# Fitting a minibinder to a YqcC-like domain

A phenylalanine set between a proline and a cysteine marks one loop of the target, a YqcC-like domain-containing protein from Gammaproteobacteria. A 65-residue minibinder was edited against this protein, and each variant was compared with the working design, the best one up to that point. All structures and binding outcomes here were predicted by computer, not measured.

Target sequence: MSTKHQQLPLLLNALTTALRASNLWQIEQPSTSALASRQPFCIDTLSFAQWLQFIFIEKMQEMLKKNLALPTQISLCPMAEEAFKEKGNTAAELINVIADIDELLSGKREQHLYVR

Starting binder: QLEEEEEELREELKRLREEQRKKLEKLAEEYGVEDPEFIYFIKMPKLAIKFYRVLKRYRRVKKAQ

Predicted starting complex, target first:
């Protein structure tokens, strides 16, 4: 089992915690049509936080459960910085966790805000 | 003047959607992928960020009218 498969569950838990702490975790699931968007990150139907909660976390957990190959070209941090810039410091941990996921999977960390 | 800016942004969104469609077709041929969102997630974060920024500006311009 690779280091990525061992570490990613921990980072997905941290992402869930960070979304809740930033008041971005929602109880109500978006409509089926919203979740079926064919646009990048469902940008026409979902917020980036909703995409993280209902698409990204779910897909990554499915890949882990099925022991599938994980993505190796991912850079979510620039999108997170753009999407959460008006939340200020309340999104700092969220952005760091997202950058940790980028670094784990792709070996690259494109982070400009709240660097630890 | 806002109406002109709205039309320019609408045209930019149309161009970005066409670029997205072309890249999806190329990736589907290359990888045989069933999940287009997974393709974007793997390969095209920069296009998605550009899309997001243009869409956000468009919505702001529409709201200002």
């Amino acid at each position: 089992m690779s280091t990525k498969h061992q570490q990613l569950p921990l980072l997905l838990n941290a992402l869930t915690t960070a979304l809740r702490a930033s008041n971005l975790w929602q109880i109500e699931q978006p409509s089926t049509s919203a979740l079926a968007s064919r646009q990048p990150f469902c940008i026409d139907t979902l917020s980036f936080a909703q995409w993280l909660q209902f698409i990204f976390i779910e897909k990554m957990q499915e890949m882990l459960k099925k022991n599938l190959a994980l993505p190796t070209q991912i850079s979510l941090c620039p999108m997170a910085e753009e999407a959460f810039k008006e939340k200020g410091n309340t999104a700092a941990e969220l952005i760091n966790v997202i950058a940790d996921i980028d670094e784990l999977l792709s070996g690259k960390r494109e982070q400009h805000l709240y660097v630890r | 003047q806002l109406e002109e800016e709205e039309e320019e942004l609408r045209e930019e969104l149309k161009r970005l959607r066409e670029e997205q469609r072309k890249k999806l077709e190329k990736l589907a041929e290359e990888y045989g992928v069933e999940d287009p969102e997974f393709i974007y997630f793997i390969k095209m974060p920069k296009l998605a960020i550009k899309f997001y920024r243009v869409l956000k500006r468009y919505r702001r311009v529409k709201k200002a009218q």

## Around the target's Pro40 loop

The first variant put isoleucine in place of Gln20, in binder helix 1. The starting design could not be placed reliably on the target, so the glutamine had no assignable contacts. The binder bearing Ile20 outperformed it in the prediction and became the working design. The isoleucine rested on target Pro40, and this nonpolar contact may have helped the binder settle into one position.

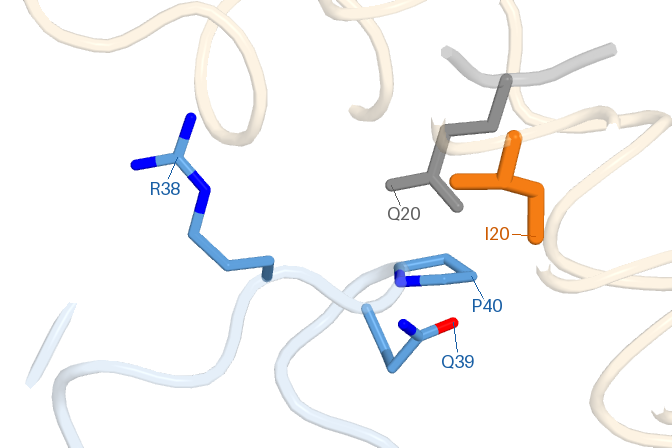
Isoleucine (orange) in place of binder Gln20 (gray), with target Arg38, Gln39 and Pro40 in blue. Dashes in these pictures mark polar contacts in a single prediction; the description keeps to bonds found in a majority of the models.

Next came phenylalanine in place of Tyr52, a helix 3 residue that lay against target Ile43, Met79, Glu82 and Ala83. The edit left predicted binding as it was and was not kept. Phenylalanine met the same residues, suggesting that the tyrosine's hydroxyl added little.

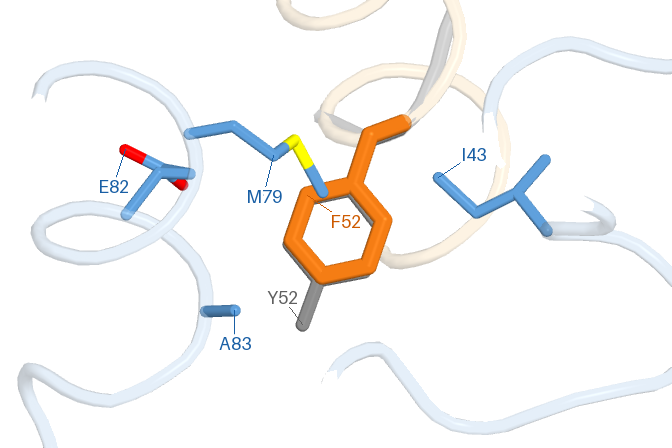
Phenylalanine in place of binder Tyr52, with target Ile43, Met79, Glu82 and Ala83.

In helix 2, glutamine was tried in place of Glu37, which formed a salt bridge with target Arg38. Neither the variant nor the working design emerged as the better predicted binder, so glutamate stayed. In a shifted pose, glutamine hydrogen-bonded to target Trp51 and the backbone of target Ser37, Gln39, Phe41 and Cys42. Binder Phe38, however, lost contact with target Trp51, Phe56 and Lys59, perhaps cancelling the gain.

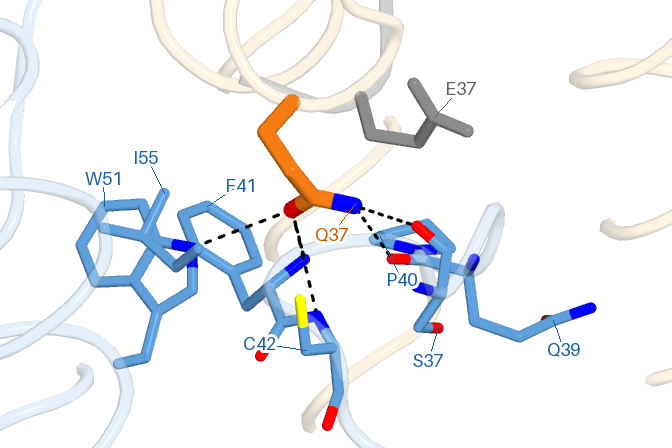
Glutamine in place of binder Glu37, with target Ser37, Gln39, Phe41, Cys42 and Trp51.

Aspartate then went in place of Ala48, where helix 3 pressed against target Pro40 and Phe41. The binder bearing Asp48 was predicted to underperform the working design and was dropped. It had no dependable pose, probably because a carboxylate is costly to bury against two nonpolar rings.

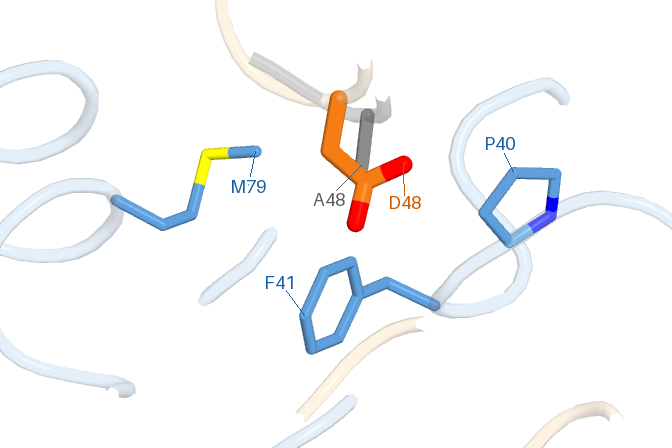
Aspartate in place of binder Ala48, with target Pro40, Phe41 and Met79.

Another variant had tryptophan in place of Pro36, a helix 2 residue that only grazed target Arg38. This left modelled binding about where it was, and proline stayed. The indole lay against the arginine, often a favorable pairing, but apparently one of little value here.

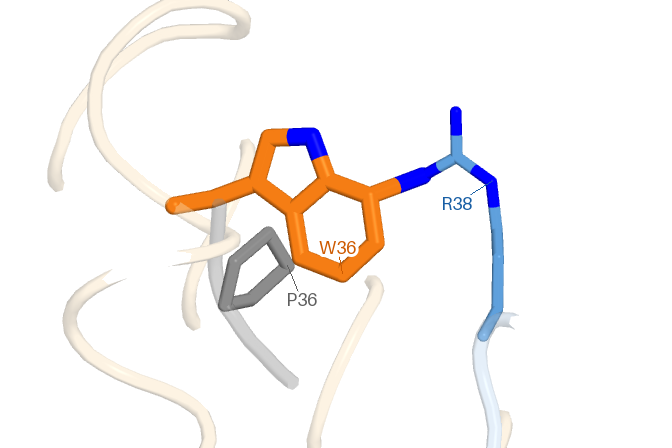
Tryptophan in place of binder Pro36, with target Arg38.

## Along the binder's helices

Two edits came together: methionine in place of Ile42 in helix 2, and glutamate in place of Arg60 in helix 3. Ile42 touched target Trp51, Pro71, Ile74 and Leu76, while Arg60 had no lasting partner. Of the two designs, neither was the better predicted binder, and both edits were set aside. Methionine retained target Pro71, Ile74 and a backbone hydrogen bond with target Ser75, and Glu60 found no steady contact. Either edit could have masked the other's effect.

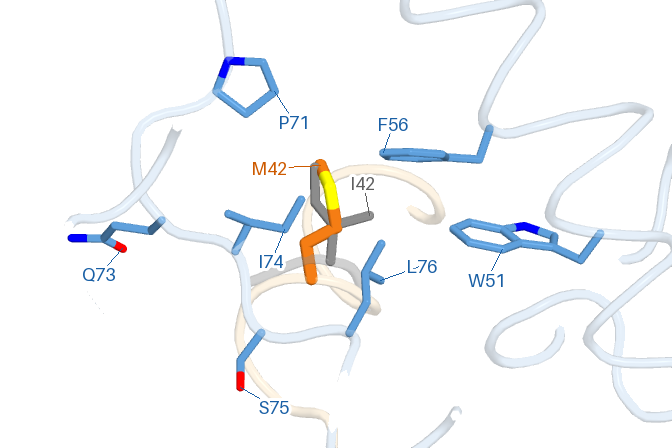
Methionine in place of binder Ile42, with target Trp51, Pro71, Ile74, Ser75 and Leu76.

Tyrosine was tried in place of Leu55, which leaned on target Ile43 from helix 3. In the model, the binder bearing Tyr55 performed like the working design, which stood unchanged. The ring also reached target Asp44, but binder Glu37 and Phe38 lost contacts, possibly an even trade.

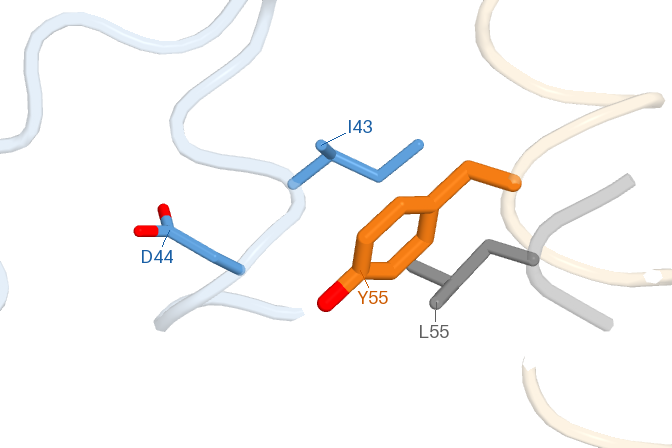
Tyrosine in place of binder Leu55, with target Ile43 and Asp44.

Isoleucine followed in place of Tyr52, the ring against target Ile43, Met79, Glu82 and Ala83. The edit weakened predicted binding and was discarded. No reliable pose remained. Since phenylalanine had been tolerated, the likely problem was exchanging a broad ring for a shorter, branched side chain.

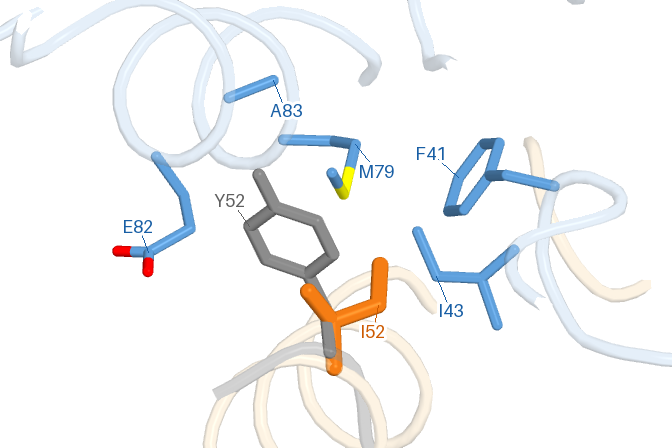
Isoleucine in place of binder Tyr52, with target Phe41, Ile43, Met79, Glu82 and Ala83.

The next variant combined leucine in place of Tyr31, in helix 1, with phenylalanine in place of Leu47, in helix 3. Neither original residue touched the target consistently. Between variant and working design, the prediction favored neither, and the pair was not kept. Leu31 still had no steady contact and Phe47 merely brushed target Pro40, so both positions were probably peripheral.

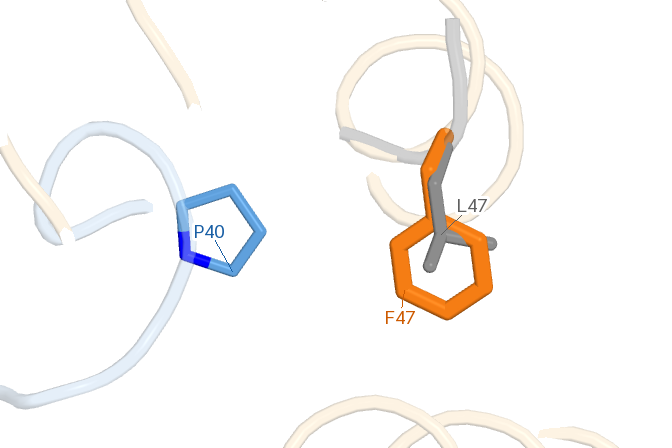
Phenylalanine in place of binder Leu47, with target Pro40.

## Helix 3 and the surface around target Met79

Leucine went in place of Arg53, which formed a salt bridge with target Glu82. The binder bearing Leu53 was predicted to outperform the working design and succeeded it. The pose shifted, and leucine settled on target Pro78 and Met79, nonpolar partners suited to its hydrocarbon side chain. Binder Glu37 meanwhile exchanged its salt bridge for hydrogen bonds to target Trp51 and the backbone of target Phe41, so the benefit may have come partly from the wider rearrangement.

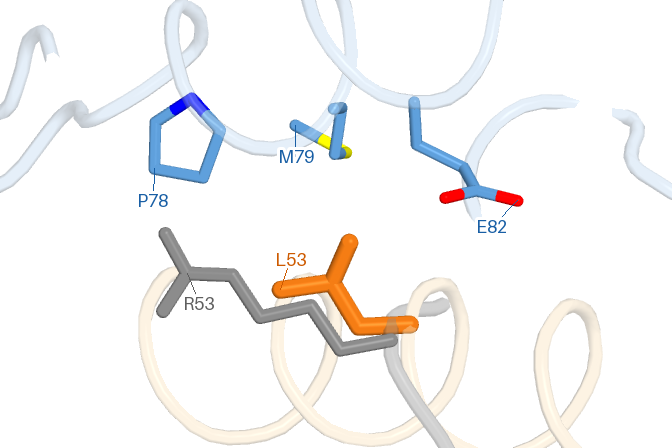
Leucine in place of binder Arg53, with the old binder laid onto the new pose beside target Pro78, Met79 and Glu82.

One turn away, tyrosine was put in place of Ile49, which contacted target Phe41, Ser75 and Met79. This weakened predicted binding severely, and isoleucine stayed. The variant could not be positioned with confidence, suggesting that the long ring had no room there.

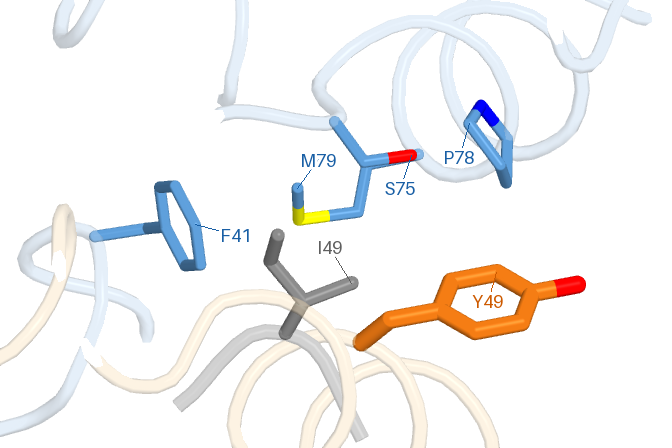
Tyrosine in place of binder Ile49, with target Phe41, Ser75, Pro78 and Met79.

Valine was then tried in place of Ala48, still against target Pro40 and Phe41. Of the two designs, the working design was by far the better predicted binder and was retained. Valine touched the same residues, while binder Lys56 lost target Ile43, a change that hardly explains so large a drop. Together with the aspartate result, it suggested that anything bigger than alanine crowds the loop.

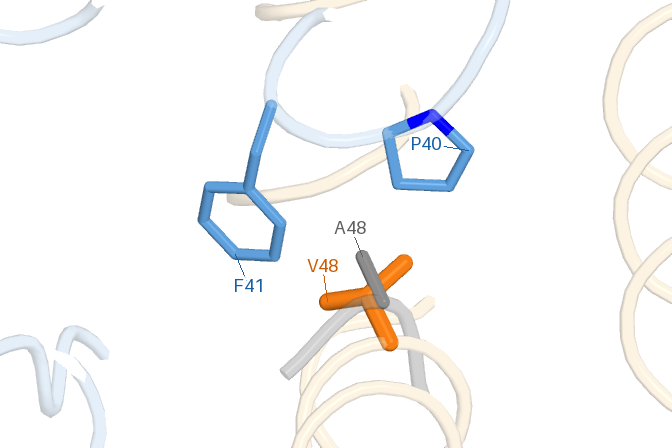
Valine in place of binder Ala48, with target Pro40 and Phe41.

Leucine came next in place of Tyr52, which now lay among target Phe41, Ile43, Phe48 and Met79. The binder bearing Leu52 fell far below the working design in the prediction and was dropped. Like isoleucine, leucine gave no trustworthy pose. Being hydrophobic was apparently not enough at a position that favored an aromatic ring.

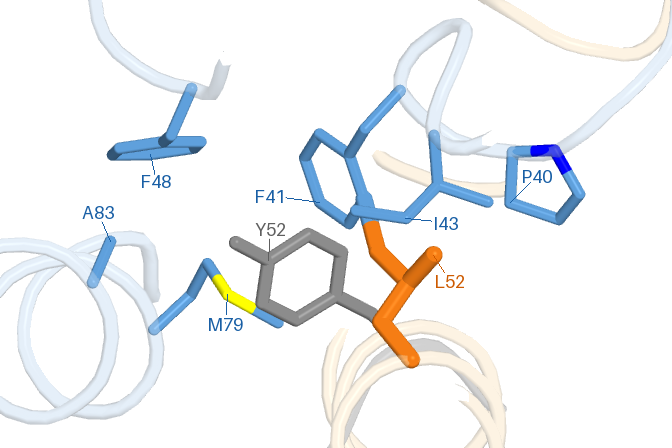
Leucine in place of binder Tyr52, with target Phe41, Ile43, Phe48 and Met79.

## Helix 2 and its neighbors

Tryptophan was put in place of Tyr40, which lay along target Arg38, Gln39 and Pro40 and hydrogen-bonded to the arginine's backbone. The edit weakened computed binding and was not kept. Tryptophan preserved those contacts, but binder Glu37 lost its bond to target Phe41, and the binder's own Phe41 parted from target Phe56. The larger ring may have nudged helix 2 out of place.

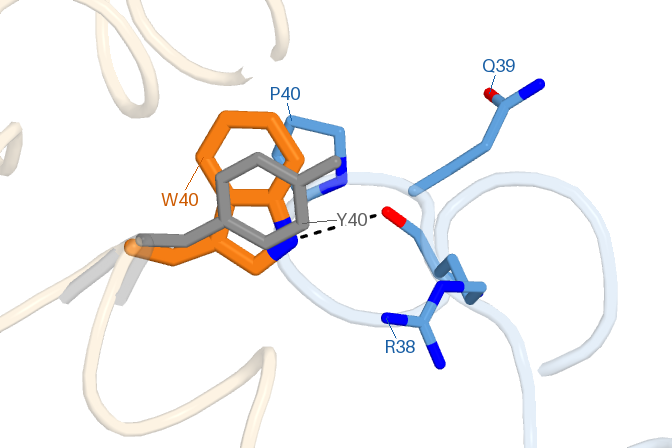
Tryptophan in place of binder Tyr40, with target Arg38, Gln39 and Pro40.

Phenylalanine went in place of Ile42, which by now touched only target Pro71. The better predicted binder of the two was the variant, and it became the working design. The ring kept that contact and added target Met63. It probably filled nonpolar space that isoleucine left open, reaching a residue that methionine had not met in the earlier pose.

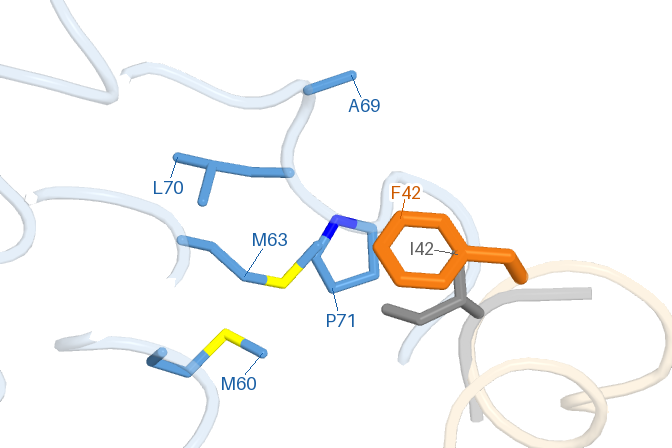
Phenylalanine in place of binder Ile42, with target Met60, Met63, Leu70 and Pro71.

Beside it, leucine was tried in place of binder Phe41, which contacted target Trp51, Phe56 and Met60. The binder bearing Leu41 outperformed the working design by a wide predicted margin and was carried forward. Leucine touched only target Trp51, while binder Arg60 gained contact with target Glu82. The contacts alone do not explain the gain, though a smaller side chain may have eased crowding beside the new Phe42.

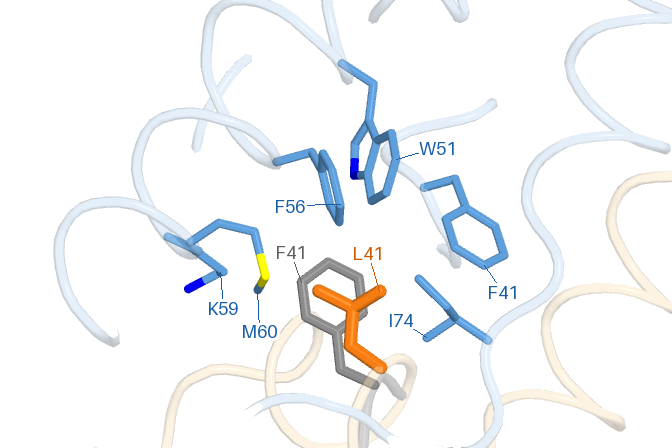
Leucine in place of binder Phe41, with target Trp51, Phe56, Met60 and Ile74.

Glutamine in place of Glu37 and tyrosine in place of Leu55 then returned as a pair. Glu37 hydrogen-bonded to target Trp51 and the backbone of target Phe41 and Cys42, while Leu55, in helix 3, touched target Ile43. Together the edits strengthened predicted binding, and both were kept. Gln37 bonded to the backbone of target Ser37, Gln39 and Phe41, as suits an amide that can both donate and accept hydrogen bonds. Tyr55 stayed on target Ile43. Neither edit can take sole credit: each had been neutral alone, so the gain may have depended on their pairing or on the intervening edits.

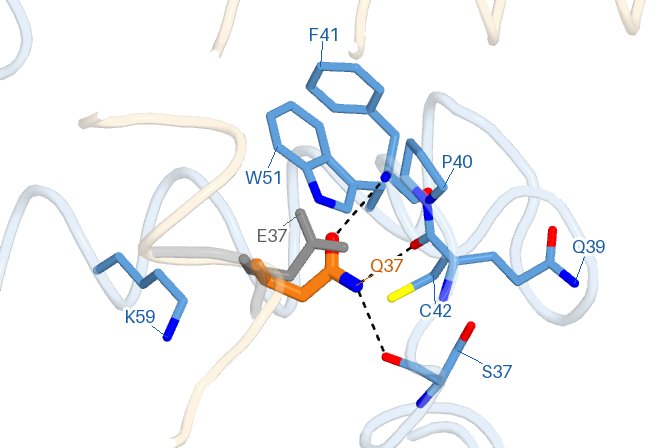
Glutamine in place of binder Glu37, with target Ser37, Gln39, Phe41, Cys42 and Trp51.

Leucine was tried in place of Tyr40, which still lay along target Arg38, Gln39 and Pro40. Of the two designs, the working design was expected to bind better, so tyrosine stayed. Leucine moved onto target Pro40 and Phe41 and lacked the hydrogen bond to target Arg38. Since tryptophan had kept that bond and also lost ground, tyrosine's fit probably involved its shape as well.

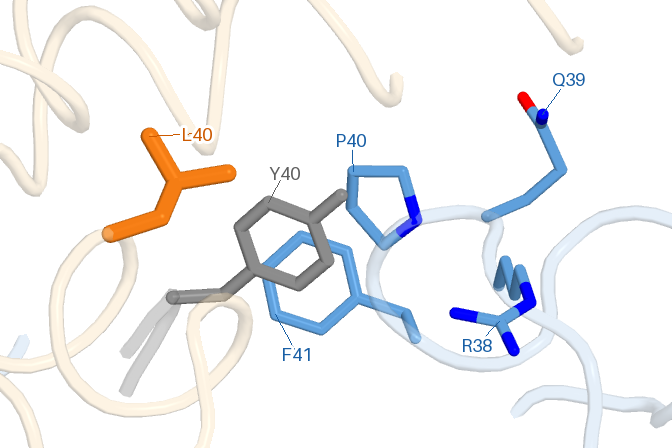
Leucine in place of binder Tyr40, with target Arg38, Gln39, Pro40 and Phe41.

Serine went in place of Pro45, which rested on target Gln73 and Ile74 early in helix 3. The binder bearing Ser45 was modelled to perform like the working design, and proline stayed. Serine hydrogen-bonded to the backbone of target Gln73, perhaps making up for the lost packing.

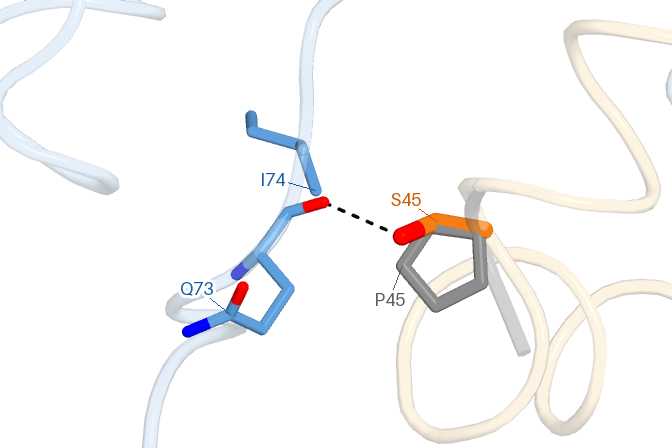
Serine in place of binder Pro45, with target Gln73 and Ile74.

## The whole interface

The best design overall carried Ile20, Gln37, Leu41, Phe42, Leu53 and Tyr55. It had a confidently modelled interface and was predicted to bind far better than the starting design.

Final binder: QLEEEEEELREELKRLREEIRKKLEKLAEEYGVEDPQFIYLFKMPKLAIKFYLVYKRYRRVKKAQ

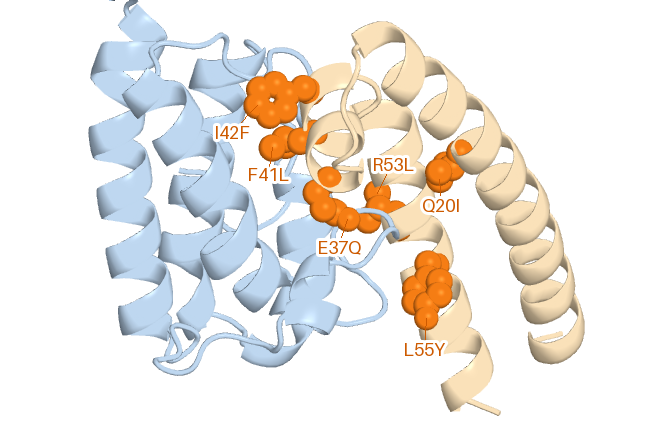
The final complex, with the target pale blue, the binder pale orange and the side chains that differ from the start as orange spheres.

On binder helix 3, the predictions favored a closely fitted, largely nonpolar face. It had a small alanine at 48 against target Pro40 and Phe41, isoleucine at 49, an aromatic ring at 52 among target Phe41, Ile43, Phe48 and Met79, and leucine rather than arginine at 53.

On helix 2, they favored tyrosine at 40 along the target's Pro40 loop, with leucine at 41 and phenylalanine at 42 sharing the nonpolar surface around target Phe56, Met63 and Pro71. Glutamine at 37, bonded to the loop's backbone, was favored in company with tyrosine at 55. Isoleucine at 20 helped early, although it was not among the final contacts.

The predictions argued against charge or added bulk at 48, a large ring at 49, an aliphatic side chain at 52, and tryptophan or leucine at 40. At this site, they appeared to reward a side chain's fit more than the number of residues it touched.